# A nanobody interface on the dUTPase of Nosematidae

The target is deoxyuridine 5'-triphosphate nucleotidohydrolase (dUTPase) from Nosematidae: MKILIEVLEGGKKPVYENGIYKCFVSKNSEIPPNSGGLVPMGIRIKVPNTHFINVCGSMFRSVAGVGDSDYRGPMYFIVYNNTCEPLKFKKGDQAGYFVVIKIKTPPIELLK

The starting nanobody, with residues numbered sequentially along the chain as in the target: QVQLVESGGGSVQAGGSLRLSCAASGSTDGILIYGWFRQAPGKEREGVAALIKSIGDPYYANSVKGRFTVSLDNAKNTVYLQMNSLKPEDTALYYCAAVKEFTGSFLDPKEYDYWGQGTQVTVSA

Co-folded model of the target and the binder:
């Protein structure tokens, strides 16, 4: 199995370490106080339909779907800034990571 | 290119409800976010709500949380804004917006590339 990565302008290849794939900010970004927004990763990710990607970090999610998603667009961190200060990200900052999870689809059986 | 056409505006008394629609056409497959914005006379255009198309996650301005709901009908490429418990302060020209590549705040109008013509909402006391 291979993870296919396209590196976009300002992006870089995720770094594997101990079961996670570290991801990086591709463009200087700022999320104002008490607001939400997106911070670009600068990559597209494709995994086999037997798996899906879960983007992790306490405040981060991706806009990409799981495994068999039709989404082919660039990946983003979804950021919620619950503080009174701007959250600033510089290009190249590690802002999160993803893990790859195998999907099992067993048949459903009713209990009796 | 993406075309956006709003409808559903009108006049209502305070406490009433309205539902706005935004029909998207053209090259809509690449849209990342739909946004709703509004502009009252003499004021700057402000963000009201946003929706991430791929996962259906909404985001709301604090002034409308709990009163407004944004949703998407993917089959019709139509974004809705359900506005409940309307106040006179909600009176504005409401715009639908969309963008294919984004960074920054969901409610920043400078980040959106495609805009509708707007639909007027008037809330009387």

All structures and outcomes below were computed by a prediction model, and none has been tested by experiment.

## CDR1 and CDR3 along the S29 to P40 strands

Step 1 combined two mutations on the starting design, the first parent: I33→L in CDR1 and T103→P in CDR3. The pair scored far below the parent, and the model could not place either new residue with confidence. In the parent, I33 sat against the target's L38, while T103 lay against K27 and P40 and hydrogen-bonded to S29. Proline has no side-chain group that could replace that hydrogen bond, which may have contributed. Because the mutations came together, neither can be blamed alone.

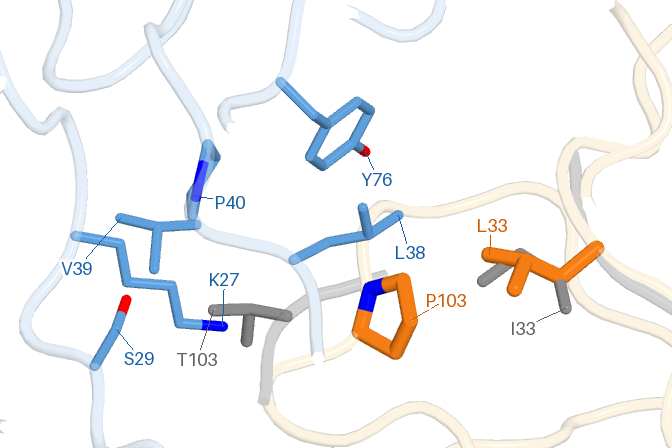
Close-up of I33→L and T103→P laid onto the parent's pose, with the old side chains in gray, the new ones in orange and the target's residues, including S29, L38 and P40, in blue. In every panel, a dashed line is a polar contact in that particular model; only those that persist from model to model count as bonds in the text.

Step 2 tested G104→A in CDR3, with the starting design still the parent. It was predicted to bind far worse. G104 paired backbone to backbone with the target's L38, and with alanine the loop no longer had a reliable predicted position. Alanine adds only a methyl group, so the likely inference is that there is little room for a side chain here.

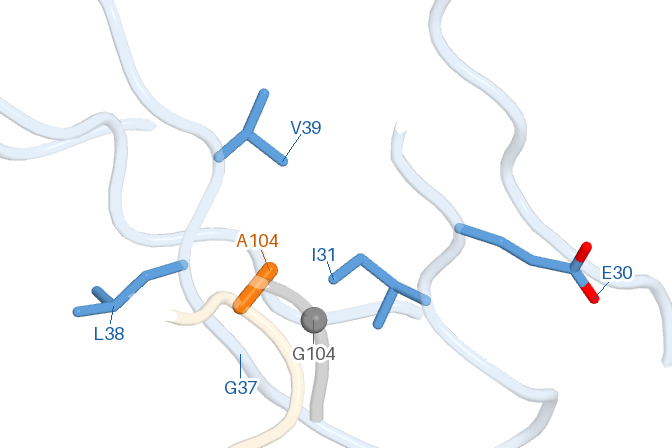
Close-up of G104→A laid onto the parent's pose, with the target's E30, I31, G37, L38 and V39.

Step 3 made the mutation F102→L in CDR3. This variant scored above the parent and became the new parent. F102 had packed against the target's L38, and its backbone had hydrogen-bonded to Y76. L102 kept the packing but not the hydrogen bond. Nearby, T103 exchanged its hydrogen bond to S29 for simple packing against the same residue. Leucine is a smaller hydrophobic side chain that may suit L38 better, but the listed contacts alone do not account for the gain.

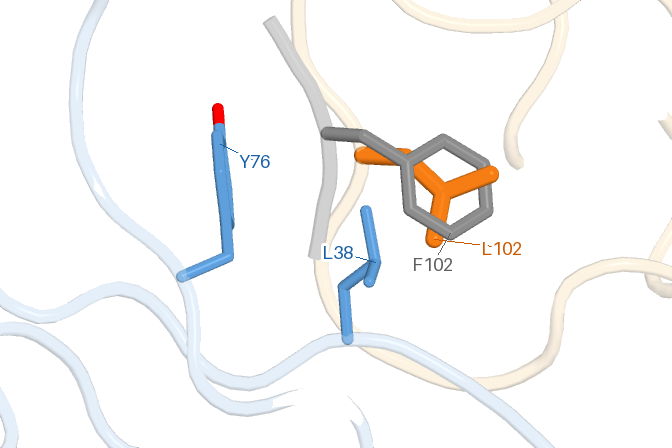
Close-up of F102→L beside the target's L38 and Y76.

## CDR2 and the G104 backbone pairing

Step 4 placed K53→P in CDR2, on the parent that now carried L102. The score was about level with the parent's, so K53 was retained. Neither lysine nor proline made a steady contact with the target, which fits the flat result. The one recorded difference was elsewhere: I33 in CDR1 lost its packing against the target's L38, with no clear effect on the outcome.

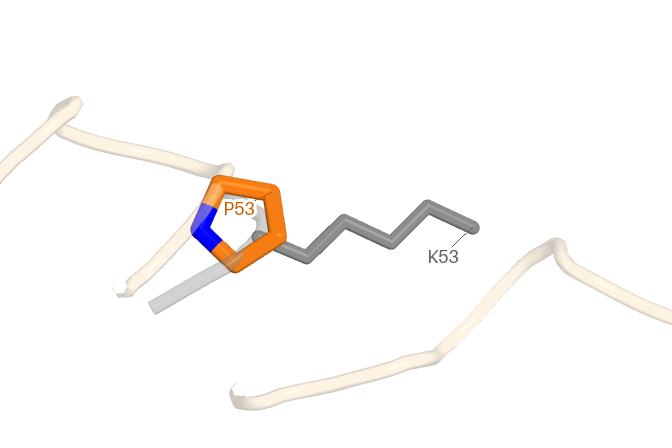
Close-up of K53→P, where no target residue is close enough to be drawn.

Step 5 returned to G104→A, this time in the L102 background. Binding was again predicted to be far weaker than the parent's. G104 still shared its backbone pairing with the target's L38, and alanine again left the residue without a dependable placement. The smaller neighbor at position 102 had evidently not made alanine acceptable.

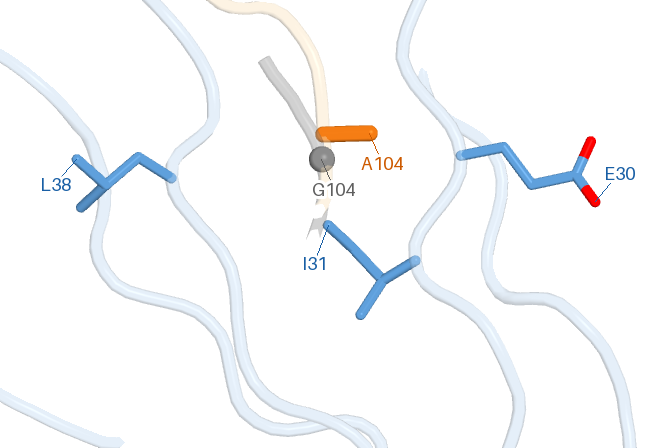
Close-up of G104→A in the L102 background, with the target's E30, I31 and L38.

Step 6 put a larger hydrophobic residue at the same place, G104→I. It scored far below the parent. The backbone pairing with the target's L38 was once more replaced by an uncertain pose. Isoleucine might have been expected to suit a hydrophobic neighbor, but its bulk probably outweighed any such benefit.

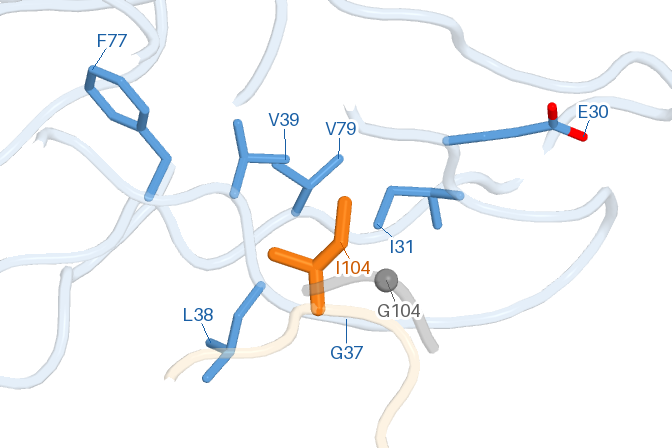
Close-up of G104→I laid onto the parent's pose, with the target's E30, I31, G37, L38, V39, F77 and V79.

Step 7 changed Y59→S in CDR2. The variant was predicted to bind worse than the parent, though the loss was not among the largest. Y59 packed against the target's S35, G36 and Y80, and its side chain hydrogen-bonded to the backbone of G36. S59 was left with only a faint contact to G36. Serine keeps a hydroxyl group but lacks the aromatic ring, so the lost surface is a reasonable explanation.

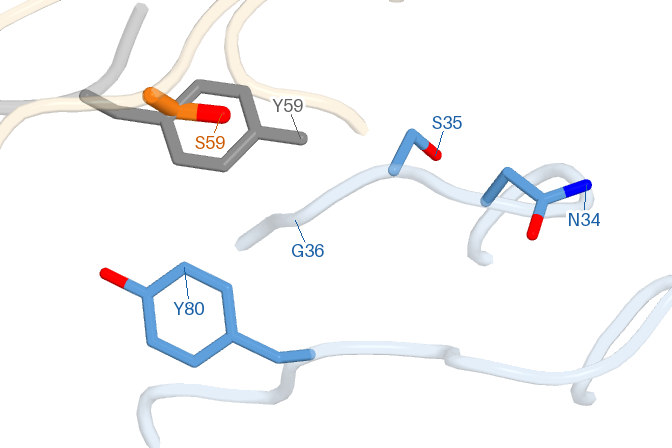
Close-up of Y59→S beside the target's N34, S35, G36 and Y80.

## The CDR3 loop from E101 to F106

Step 8 joined S105→G with F106→L, both in CDR3. Together they scored far below the parent. S105 had packed against the target's P32, whereas G105 made only marginal contacts with E30, P32, G36 and G37. L106 preserved the backbone pairing with G36 and the packing on G36, G37 and L38, but lost F106's contacts with I78 and Y80. T103 also lost its packing on S29. Reduced side-chain surface at both positions fits the result, but their separate shares are unknown.

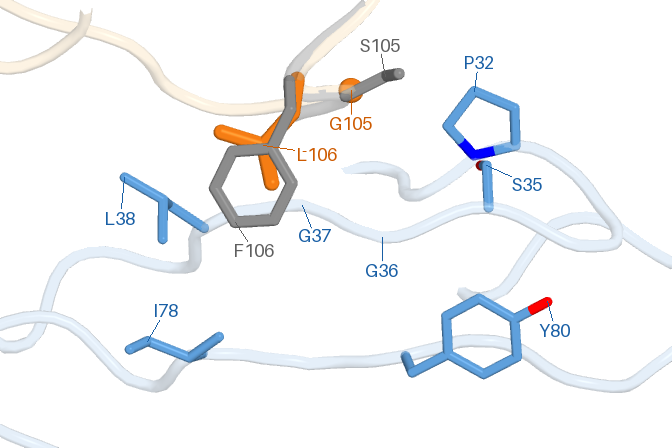
Close-up of S105→G and F106→L, with the target's P32, S35, G36, G37, L38, I78 and Y80.

Step 9 tried a long, positively charged side chain at the glycine, G104→R. The predicted effect was a large weakening of binding. As before, the parent's G104 paired through its backbone with the target's L38, and the replacement could not be placed confidently. Since small, hydrophobic and charged residues all fared far worse here, the added side chain itself seems a likelier problem than its particular chemistry.

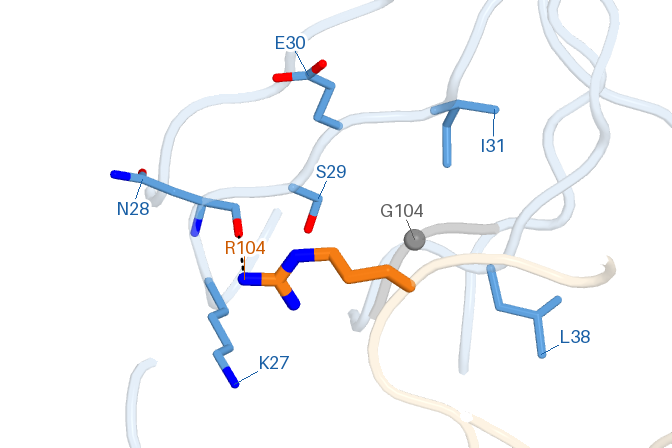
Close-up of G104→R with the target's K27, N28, S29, E30, I31 and L38.

Step 10 paired L102→E with F106→I in CDR3. The double variant was predicted to bind far worse than the parent. L102 had packed on the target's L38, and F106 had combined backbone pairing to G36 with packing on G36, G37, L38, I78 and Y80. Neither replacement had a trustworthy pose. A negative charge facing the hydrophobic L38 is an unfavorable exchange in general terms, but the loss of the aromatic ring at 106 may have mattered as well, and the step does not separate them.

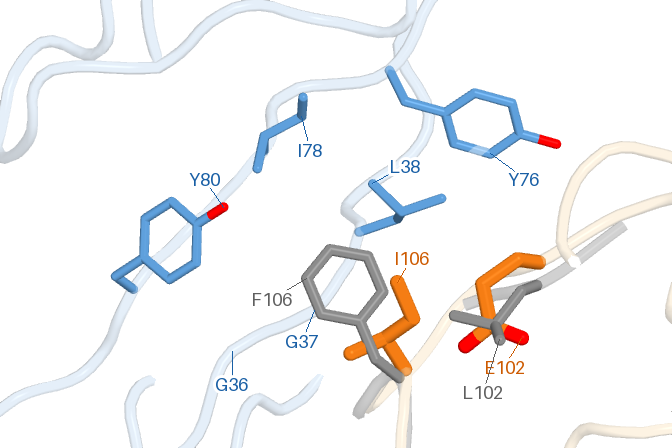
Close-up of L102→E and F106→I laid onto the parent's pose, with the target's G36, G37, L38, Y76, I78 and Y80.

Step 11 examined S105→T alone. It scored below the parent. S105 packed against the target's P32; T105 gave up that contact, and its side chain hydrogen-bonded to the backbone of G36 instead. Both residues carry a hydroxyl group, but threonine is bulkier, which may have shifted the local fit. The new hydrogen bond evidently did not compensate in the prediction.

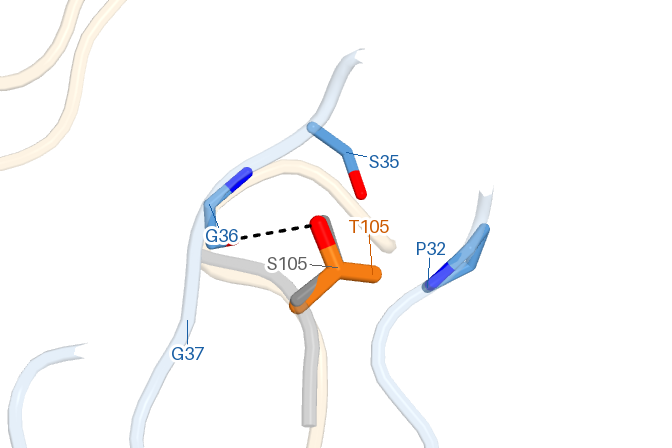
Close-up of S105→T beside the target's P32, S35, G36 and G37.

Step 12 introduced E101→T at the start of this CDR3 stretch. Binding was predicted to be far weaker. E101 touched the target's Y76 only lightly, and T101 had no confident placement. So slight a contact does not explain so large a drop, and the cause remains open.

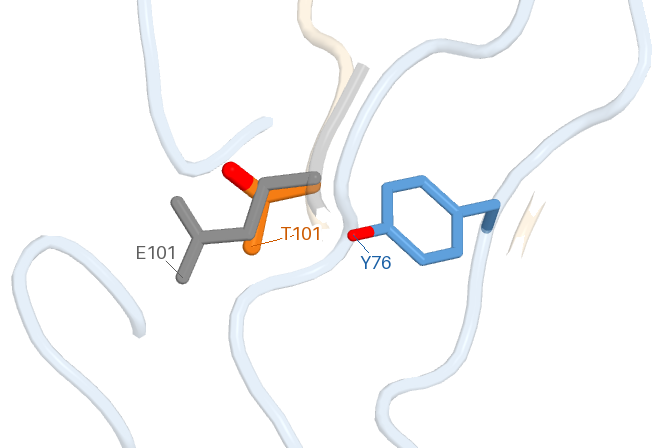
Close-up of E101→T beside the target's Y76.

Step 13 made another substitution there, E101→M. It, too, scored far below the parent, and the same faint contact with the target's Y76 gave way to an uncertain pose. Threonine is polar and methionine hydrophobic, but both remove glutamate's negative charge. That charge may therefore be useful, perhaps within the nanobody itself, although no recorded contact shows how.

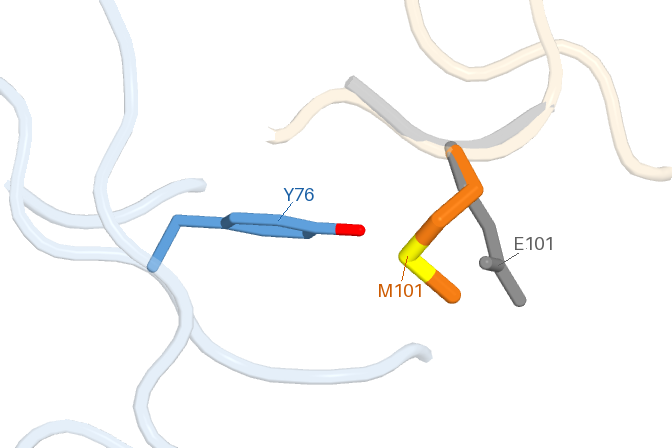
Close-up of E101→M laid onto the parent's pose, with the target's Y76.

## CDR2 and CDR1 around I78, Y80 and L38

Step 14 took Y59→G in CDR2. This variant was predicted to bind worse than the parent. The tyrosine's packing on the target's S35, G36 and Y80 disappeared, as did its side-chain hydrogen bond to the backbone of G36; G59 made no steady contact. The backbone of neighboring P58 gained a hydrogen bond to Y80, while F106 lost its packing on I78. Together with the serine variant, this result suggests that the aromatic side chain at 59 is worth keeping.

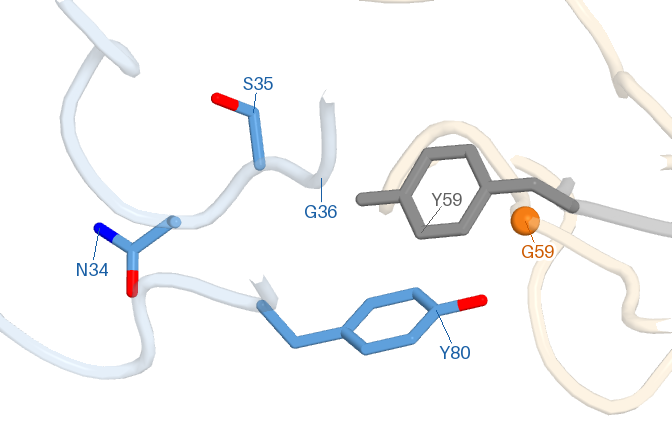
Close-up of Y59→G beside the target's N34, S35, G36 and Y80.

Step 15 turned to CDR1 with L32→F. It scored far below the parent. L32 packed against the target's L38 and Y76, and phenylalanine in its place could not be positioned reliably. Both residues are hydrophobic, so the larger size of the aromatic ring is the more likely difficulty.

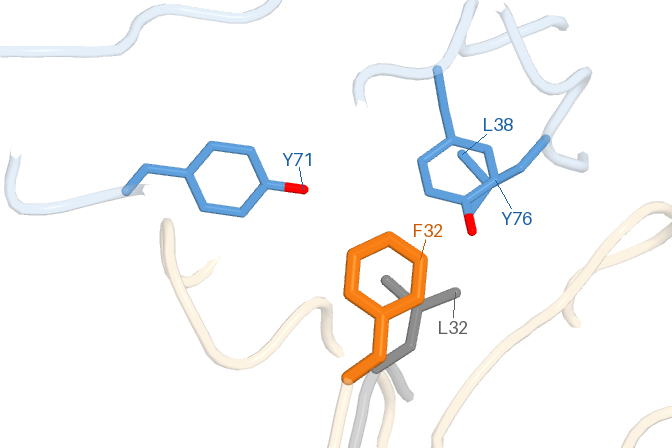
Close-up of L32→F beside the target's L38, Y71 and Y76.

Step 16 altered CDR2 with D57→Y. The variant was predicted to bind better than the parent, and Y57 was carried forward alongside L102. D57 had only grazed the target's I78 and Y80, whereas Y57 packed firmly against I78. Replacing a charged side chain with a large aromatic one plausibly suits this hydrophobic neighbor.

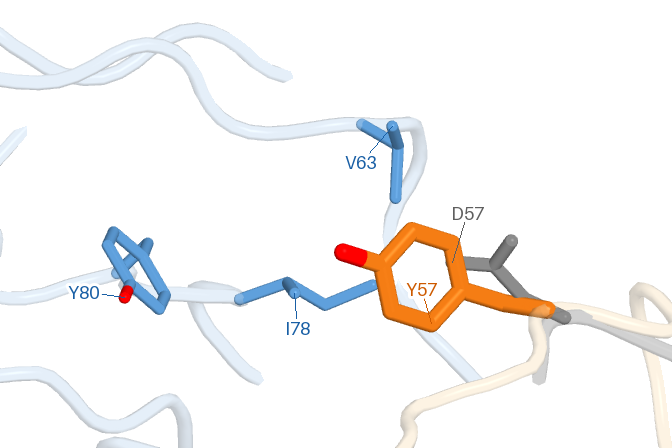
Close-up of D57→Y beside the target's V63, I78 and Y80.

Step 17 substituted I52→F, also in CDR2, on the parent containing L102 and Y57. Binding was predicted to be far weaker. I52 packed on the target's V66 and I78; F52 held on to I78 but lost V66. The bulkier ring may fit poorly between these residues, although losing one contact seems modest beside the size of the drop.

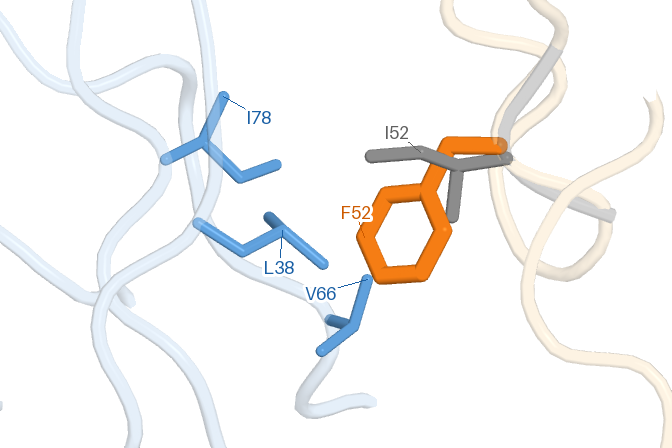
Close-up of I52→F beside the target's L38, V66 and I78.

## CDR1 and the polar contacts at N28 and S29

Step 18 brought together D29→P in CDR1 and T103→N in CDR3. The pair scored above the parent, and both mutations were carried forward. Position 29 made no steady contact with the target before or after. T103 had packed on S29 and P40; N103 kept that packing and added side-chain hydrogen bonds to S29 and to the backbone of N28. Asparagine's polar amide suits these polar partners, so the contacts point toward position 103, but D29→P was not tested separately and may have contributed.

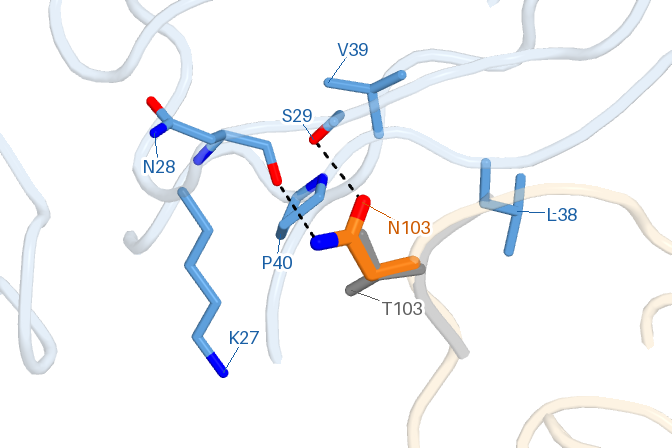
Close-up of T103→N beside the target's K27, N28, S29, L38, V39 and P40.

Step 19 combined L102→F and N103→P in CDR3. The result was predicted to be far worse binding than the parent's. L102 had packed on the target's L38, while N103 had supplied the hydrogen bonds to N28 and S29 and the packing on S29 and P40. Neither new residue was placed with confidence. Proline cannot reproduce the amide's hydrogen bonds, which may explain part of the loss, but the return to phenylalanine at 102 was made at the same time.

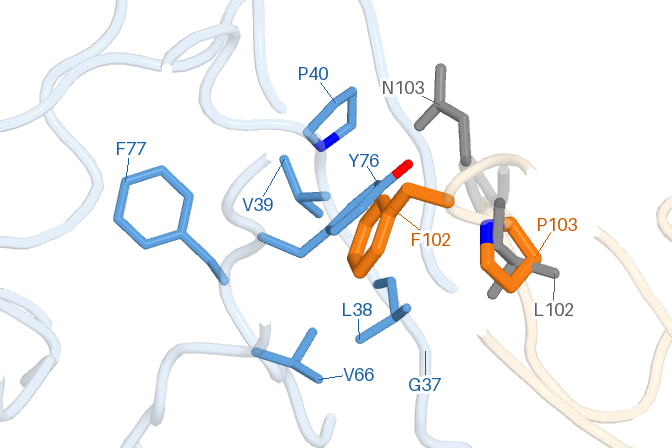
Close-up of L102→F and N103→P laid onto the parent's pose, with the target's G37, L38, V39, P40, V66, Y76 and F77.

The best design overall was therefore the parent from step 18, which carried D29→P, D57→Y, F102→L and T103→N and was predicted to bind far better than the starting nanobody: QVQLVESGGGSVQAGGSLRLSCAASGSTPGILIYGWFRQAPGKEREGVAALIKSIGYPYYANSVKGRFTVSLDNAKNTVYLQMNSLKPEDTALYYCAAVKELNGSFLDPKEYDYWGQGTQVTVSA

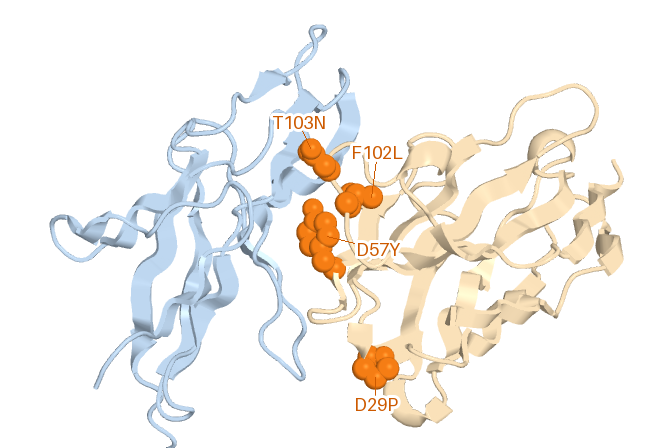
The whole final complex, with the target in pale blue, the binder in pale orange and the side chains that differ from the start as orange spheres.

## What this target wants from a binder

The predictions favor a binder whose CDR3 lies along the target's strands and pairs with them through its backbone, at G104 with L38 and at F106 with G36. Position 104 should stay glycine: alanine, isoleucine and arginine were all far worse. At 106 the phenylalanine is best kept, since both variants lacking it fared far worse, though each also carried a second mutation.

Around L38, Y76 and I78, the target favors hydrophobic side chains of the right size. Leucine served better than phenylalanine at 102, and leucine at 32 and isoleucine at 52 were each far better than phenylalanine. Larger is not always worse, however: tyrosine at 57 improved on aspartate by packing on I78, and tyrosine at 59 outperformed serine and glycine against S35, G36 and Y80.

At the polar edge formed by N28 and S29, asparagine at 103 offers fitting hydrogen bonds, although its benefit was never separated from that of D29→P. Proline at 103 is best avoided, with the caution that it was tried only in pairs. Serine at 105, against P32, was preferred to threonine; glycine there was tested only alongside F106→L. Glutamate at 101 should also be kept, even though its slight contact with Y76 does not reveal why. Position 53, by contrast, appears tolerant, as exchanging lysine for proline there changed little.